The target is the bacterial outer membrane lipoprotein Blc.

Target sequence: MAQADYLPHQTVEGEQPLPPVAQLDVERYLGTWNQLAAIPQIFTLQCARNVQAQYGLIDATAISVINTCQTWLRRTSRIEGFALVLDTETNAQLRVEFPSVPFSAGEEVNYVVTYIDEDYTWALVGDPERSSGFVLARDKHFSREQWQEVRQIVEARGYNSWRFWTTPTTGGKPVSLPLSIF

Starting binder sequence: DDEEQRRFLRRAGKKQGNPFPMNEEGKELVAIAFELYRESGNKMDLADVAIMGRRRYLENLRRRRR

Predicted starting complex, target first:
């Protein structure tokens, strides 16, 4: 009881960056992902539900990115960008840019795949300082046991789980709830 | 003022790897978020600014339904 139900949610281990997975298979990572949870961010606030990312291959180190969502006014919002693989040893540290939002331009890693399951069914992504974080899944829902696993992994990667909120998704959770309730 | 807003946007955009466009809804939400950030003395955590900004935006939408 004592050791299993005790995690220091607010402890950040030193200044270590968010670690990438040892190896990301880029081709298996391509396709459509549903965002089922995320830390709220200014440039995603327009999205009421159904946040998706679609990844395609441009070349050996470049990935096309399309993000879509439904807004509070029931419109479809869409943006195109690209991701550059900056760390070819892991393929899990990338620079994602969106030309139509010039404030996203830069040279440093801003997209770290810090967890992905063996079957590539869900992943945890963030930036090195953990200012952002989001949970991507192939399905539109998780079971309660899967949500508990997601929370545990988010916490193991050094995040405070109360900062993550579920993303309303048709066929999944219809409302936004803090991850810490699981 | 304008420079302060540009600095805010650079900070928010630099840390956001999954943004959406500055359309009409996006611009309104950013404006609300920036005002909240300024009111905090530029000290509030950006995730908290986002949560509070969303709430204020939704209240604004409800008032428009009048």
């Amino acid at each position: 009881m004592a050791q299993a139900d005790y995690l220091p949610h607010q402890t950040v281990e030193g200044e270590q960056p968010l670690p990438p997975v040892a190896q990301l298979d880029v081709e298996r990572y391509l396709g459509t992902w549903n965002q089922l949870a995320a830390i709220p961010q200014i440039f995603t606030l327009q999205c009421a539900r159904n946040v998706q990312a679609q990844y395609g291959l441009i070349d050996a180190t470049a990935i096309s990115v399309i993000n879509t969502c439904q807004t509070w006014l029931r419109r479809t919002s869409r943006i195109e960008g690209f991701a550059l693989v900056l760390d070819t040893e892991t393929n899990a540290q990338l620079r994602v840019e969106f030309p139509s939002v010039p404030f996203s331009a830069g040279e440093e890693v801003n997209y770290v795949v810090t967890y992905i399951d063996e079957d590539y069914t869900w992943a945890l992504v963030g930036d090195p300082e953990r200012s952002s974080g989001f949970v991507l899944a192939r399905d539109k829902h998780f079971s309660r046991e899967q949500w508990q696993e997601v929370r545990q992994i988010v916490e193991a990667r050094g995040y405070n789980s109360w900062r993550f909120w579920t993303t309303p998704t048709t066929g999944g959770k219809p409302v936004s709830l803090p991850l810490s309730i699981f | 003022d304008d420079e302060e807003q540009r600095r805010f946007l650079r900070r928010a955009g630099k840390k956001q790897g999954n943004p959406f466009p500055m359309n009409e809804e996006g611009k309104e939400l950013v404006a609300i978020a920036f005002e909240l950030y300024r009111e905090s003395g530029n000290k509030m955590d950006l995730a908290d600014v986002a949560i509070m900004g969303r709430r204020r935006y939704l209240e604004n939408l409800r008032r428009r339904r009048r």

Nothing here is measured in a laboratory: the structures are computed, and every outcome is a prediction.

## Design 1: R6K and F20M

With R6K in the binder's first helix and F20M in the following loop, the design ranks about level with the start, which is retained. F20 hydrogen-bonds backbone to backbone with the target's F43 and lies against T44, Q46, C47, V51, N67, T68, C69 and S77. Methionine, also large and hydrophobic, keeps all of this except T44 and V51. K6 rests on the target's F103, which R6 only grazes.

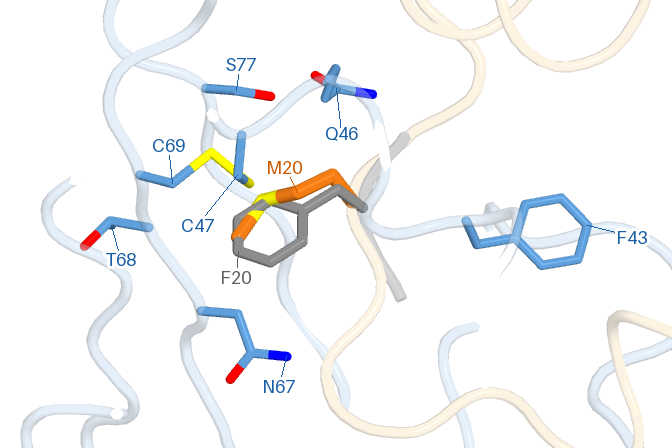
F20M near the target's F43, C47 and C69, with the old side chain in gray, the new in orange and target residues in blue. Dashes in these pictures mark polar contacts in a single prediction; the text follows the consensus of the predictions, so the two can differ.

## Design 2: P21L and V30K

P21L in the loop and V30K in the second helix rank far worse than the start. L21 keeps proline's backbone hydrogen bond to the target's Q46 but loses R78, and the binder's F20 and N23 give up their contacts with Q46. Losing proline may loosen the loop, while K30 brings a charge to the target's hydrophobic F43. Either could be responsible.

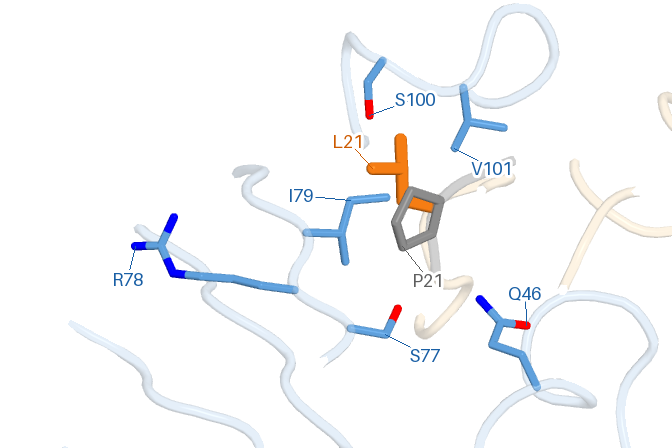
P21L beside the target's Q46, R78 and I79.

## Design 3: P19L and A50M

The design carrying P19L in the loop and A50M in the third helix ranks lower. L19 keeps the target's F43 and F98, adding V101 and a backbone hydrogen bond to N67. M50 trades the target's Q41 for I42, which the binder's A33 no longer reaches. The contacts give no clear reason for the drop.

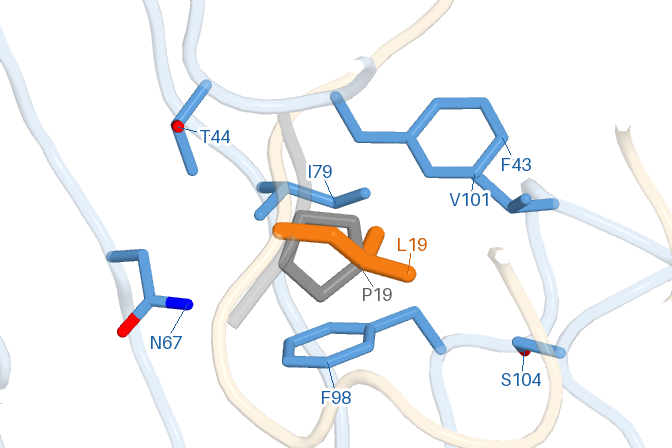
P19L among the target's F43, N67, F98 and V101.

## Design 4: E25R

E25R, in the second helix, is predicted to be strongly deleterious. The glutamate lies against the target's T71 and L73, hydrogen-bonding to T71 and to the backbone of L73. Arginine keeps only the packing on L73, and the binder's L61 loses that residue. A carboxylate accepts hydrogen bonds whereas arginine's side chain donates them, so this site probably wants an acceptor.

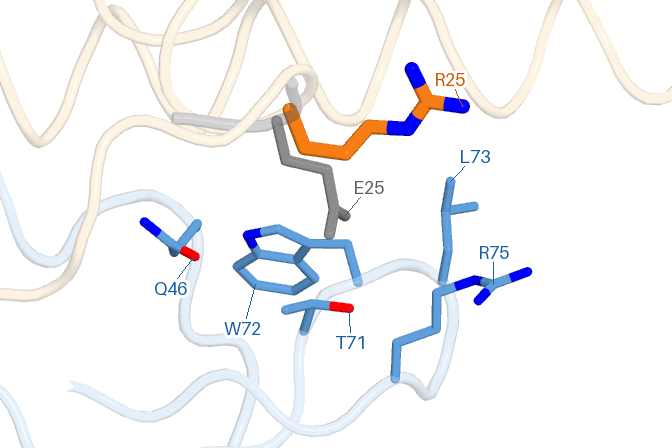
E25R near the target's T71, L73 and R75.

## Design 5: K15I and A33F

Combining K15I in the loop with A33F in the second helix ranks much lower. I15 adds the target's S132 to lysine's contact with S131, and F33 adds L45 to alanine's contact with I42. The added packing does not explain the result. Isoleucine may suit its polar surroundings poorly, or phenylalanine may crowd a space that fits alanine.

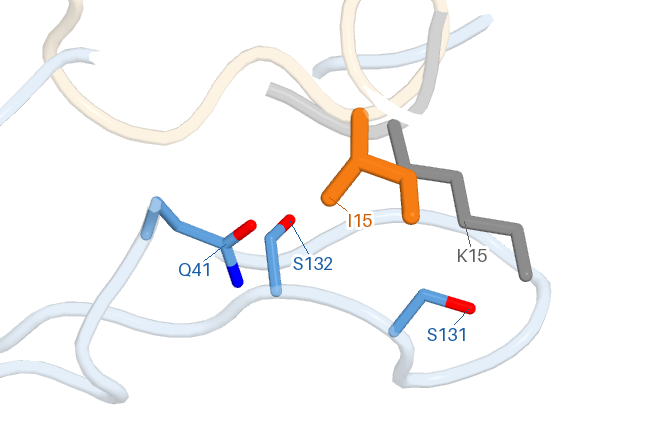
K15I with the target's Q41, S131 and S132.

## Design 6: E25K and L46R

E25K with L46R, in the third helix, ranks far worse. No reliable binding arrangement emerges, so the new contacts cannot be read. Like arginine, lysine cannot take over glutamate's presumed role as an acceptor at the target's T71 and L73. However, R46 also replaces a leucine at the edge of the target's I42 and may contribute.

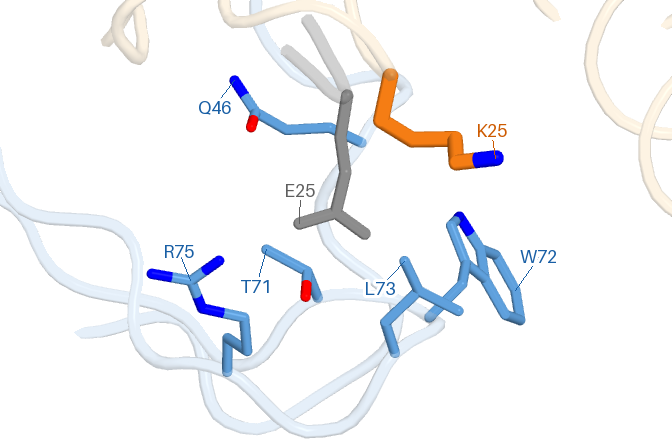
E25K with the target's T71, L73 and R75.

## Design 7: N23D and A50R

A large fall in rank follows N23D in the loop and A50R. Aspartate lacks asparagine's amide donor, and the hydrogen bond to the target's Q46 disappears. A50 sits against the target's P40, Q41 and L45; arginine loses Q41, and the binder's I51 leaves P40. A long, charged side chain plausibly disturbs this largely nonpolar patch, though the edits are not separated.

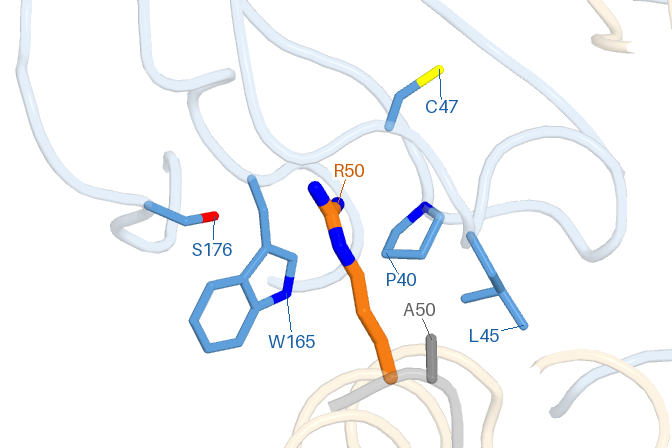
A50R near the target's P40, L45 and W165, with the old binder laid onto the new pose.

## Design 8: G13F and A50K

G13F in the first helix, together with A50K, is predicted to be highly deleterious. The complex is too uncertain for its contacts to be interpreted. G13 only brushes the target's F43 and F103, and a ring may not fit there. Lysine again brings length and charge to where alanine meets the target's P40 and L45.

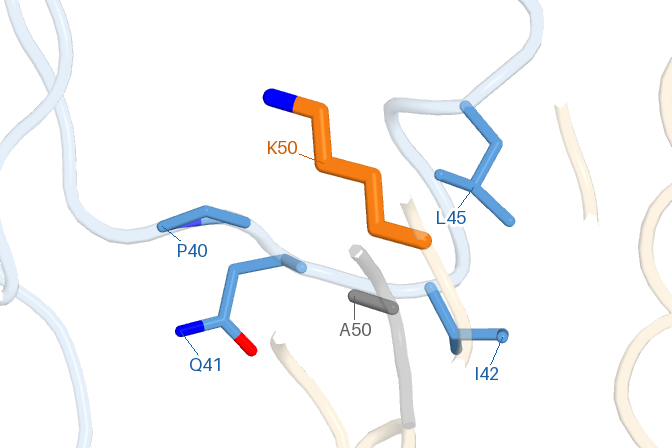
A50K with the target's P40, Q41, I42 and L45.

## Design 9: E25Y

On its own, E25Y ranks worse than the start. Tyrosine lies against the target's Q46, T71 and R75 but makes neither of glutamate's hydrogen bonds. The penalty is smaller than with arginine, perhaps because an uncharged ring recovers something through packing.

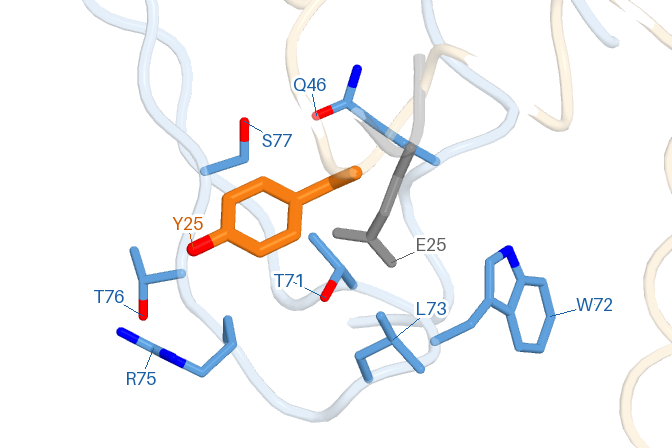
E25Y among the target's Q46, T71, L73 and R75.

## Design 10: F20V and D45N

F20V and D45N, the latter just before the third helix, rank far lower. Valine keeps the backbone bond to the target's F43 and still touches Q46, C47 and S77, but falls short of T44, V51 and N67 through C69. Position 45 has little contact with the target in either form. Since the longer methionine is tolerated, an underfilled site at position 20 is the likelier cause.

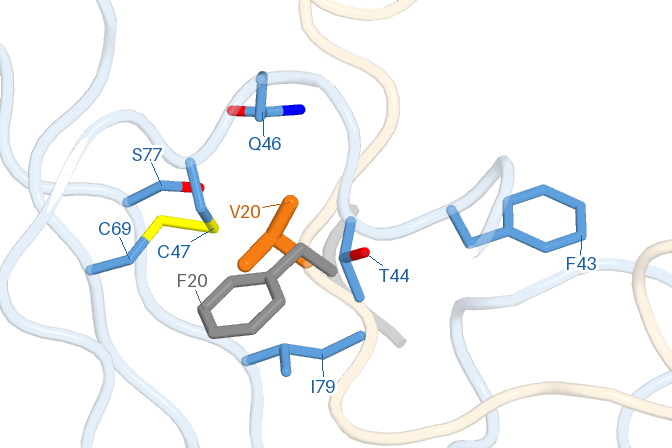
F20V near the target's F43, Q46, C47 and S77.

## Design 11: Q16H

The loop edit Q16H is predicted to be neutral, so the start remains the best design so far. Glutamine rests on the target's Q41, whereas histidine rests on F98. The binder's K15 also gains a salt bridge to the target's E129, but the rearrangement brings no net benefit.

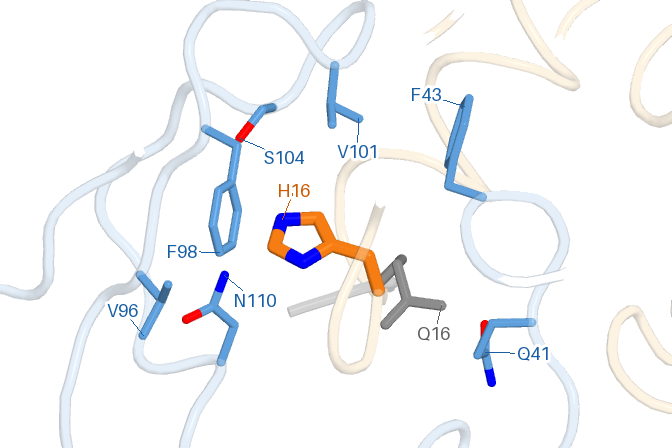
Q16H with the target's Q41, F43 and F98.

## Design 12: Q16D

Q16D ranks better and becomes the best design so far, on which the next edits are made. Aspartate keeps glutamine's contact with the target's Q41, and the binder's neighbouring K15 now reaches the target's D127. The shorter, acidic side chain may help position the loop, although so small a change in contacts leaves the reason uncertain.

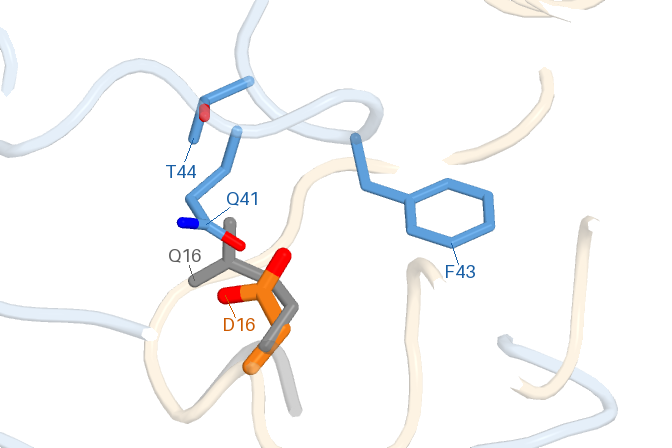
Q16D beside the target's Q41, F43 and T44.

## Design 13: G17S and N23D

Adding the loop edits G17S and N23D leaves the rank essentially unchanged, and the pair is not carried forward. Serine settles against the target's V96, N110 and Y111, which glycine only skims. D23 again loses the hydrogen bond to the target's Q46. A gain and a loss may cancel, or both may be minor. This tolerance of D23 also points toward A50R as the larger problem in design 7.

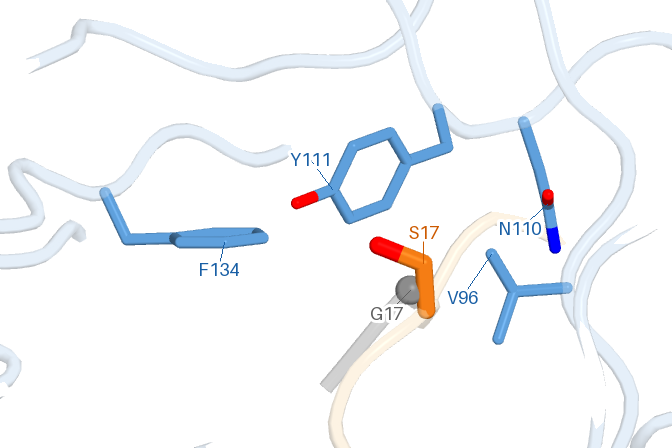
G17S among the target's V96, N110, Y111 and F134.

## Design 14: E24D

E24D, in the second helix, ranks about the same as the best design so far and is not kept. Neither residue holds a lasting contact with the target, and the charge is preserved, so the interface has little reason to respond.

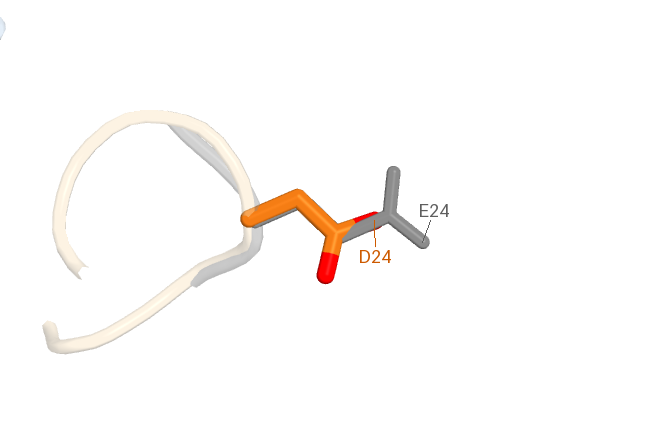
E24D, with no target residue close enough to be drawn.

## Design 15: K15H and G17S

K15H with G17S ranks higher, and both edits join Q16D in the best design so far. Histidine keeps lysine's packing on the target's D127 and S131 and its backbone bond to S132, while adding hydrogen bonds to D127 and E129. Its ring nitrogens can act as donors to these carboxylates. S17 again meets the target's V96, N110 and Y111, and D16 loses Q41. Neither edit is tested alone, so the gain belongs to the pair.

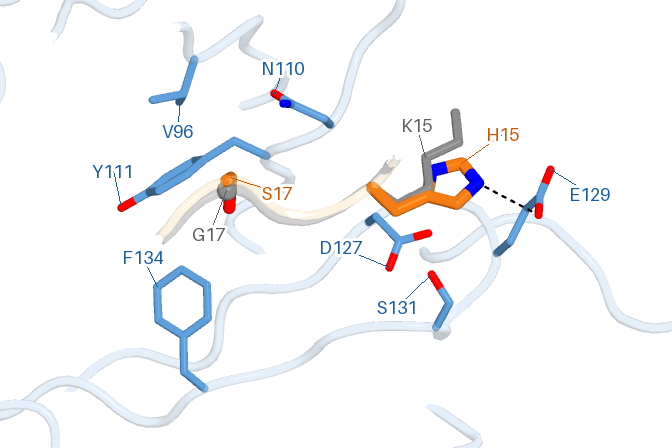
K15H and G17S near the target's V96, N110, Y111, D127, E129 and S131.

## Design 16: S17T and E25Y

S17T and E25Y together rank worse than the best design so far and are dropped. Threonine touches the same target residues as serine, although the binder's H15 loses its packing on the target's E129. Y25 lies against the target's Q46, T71, L73 and R75, again without glutamate's hydrogen bonds. E25Y is deleterious alone and could account for the decline, leaving threonine's effect unresolved.

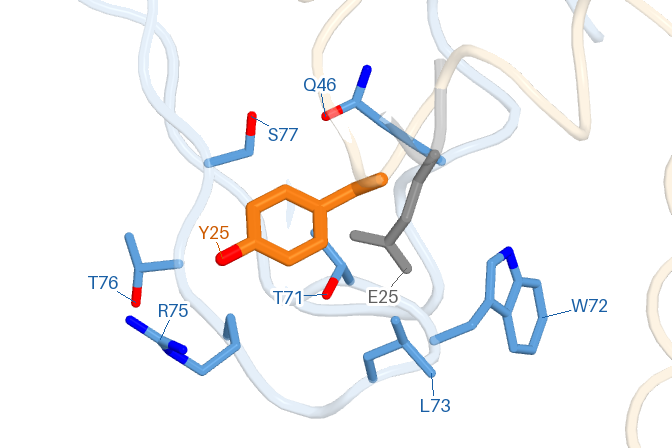
E25Y beside the target's Q46, T71, L73 and R75.

## The final design and what Blc favors

The best overall is design 15, carrying K15H, Q16D and G17S. It ranks far better than the start, and its interface is predicted with confidence.

Final binder sequence: DDEEQRRFLRRAGKHDSNPFPMNEEGKELVAIAFELYRESGNKMDLADVAIMGRRRYLENLRRRRR

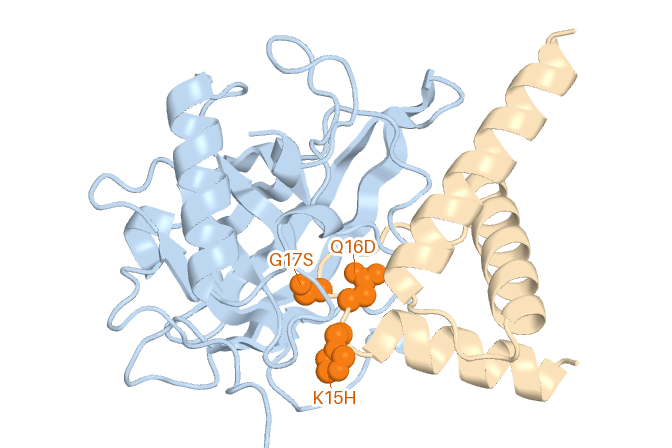
The final complex, with the target in pale blue, the binder in pale orange and the side chains that differ from the start as orange spheres.

The predictions favor a binder whose loop combines backbone hydrogen bonds to the target's F43, T44 and Q46 with a large hydrophobic side chain at position 20. Phenylalanine serves there, and methionine appears tolerated. Earlier in the loop, they favor aspartate at 16, along with histidine at 15 facing the target's D127 and E129, paired with a small serine at 17 against V96, N110 and Y111. Position 25 is best left as glutamate, hydrogen-bonding to the target's T71 and L73.

The helices supply mostly nonpolar packing. The binder's F8, L9, A12, V30, A33 and V49 cover the target's I42 and F43, and A50 fits against P40 and L45. Its R54, Y57 and L58 meet the target's W72, though these positions are untested.

The clearest thing to avoid is a basic or aromatic replacement for E25. Designs also rank lower with valine at 20, leucine for the prolines at 19 or 21, isoleucine at 15, lysine at 30, arginine at 46, or larger residues at 13, 33 or 50. Those warnings come from paired edits and are less certain, but together they suggest preserving the loop's shape and keeping bulk and charge away from the closely packed helix faces.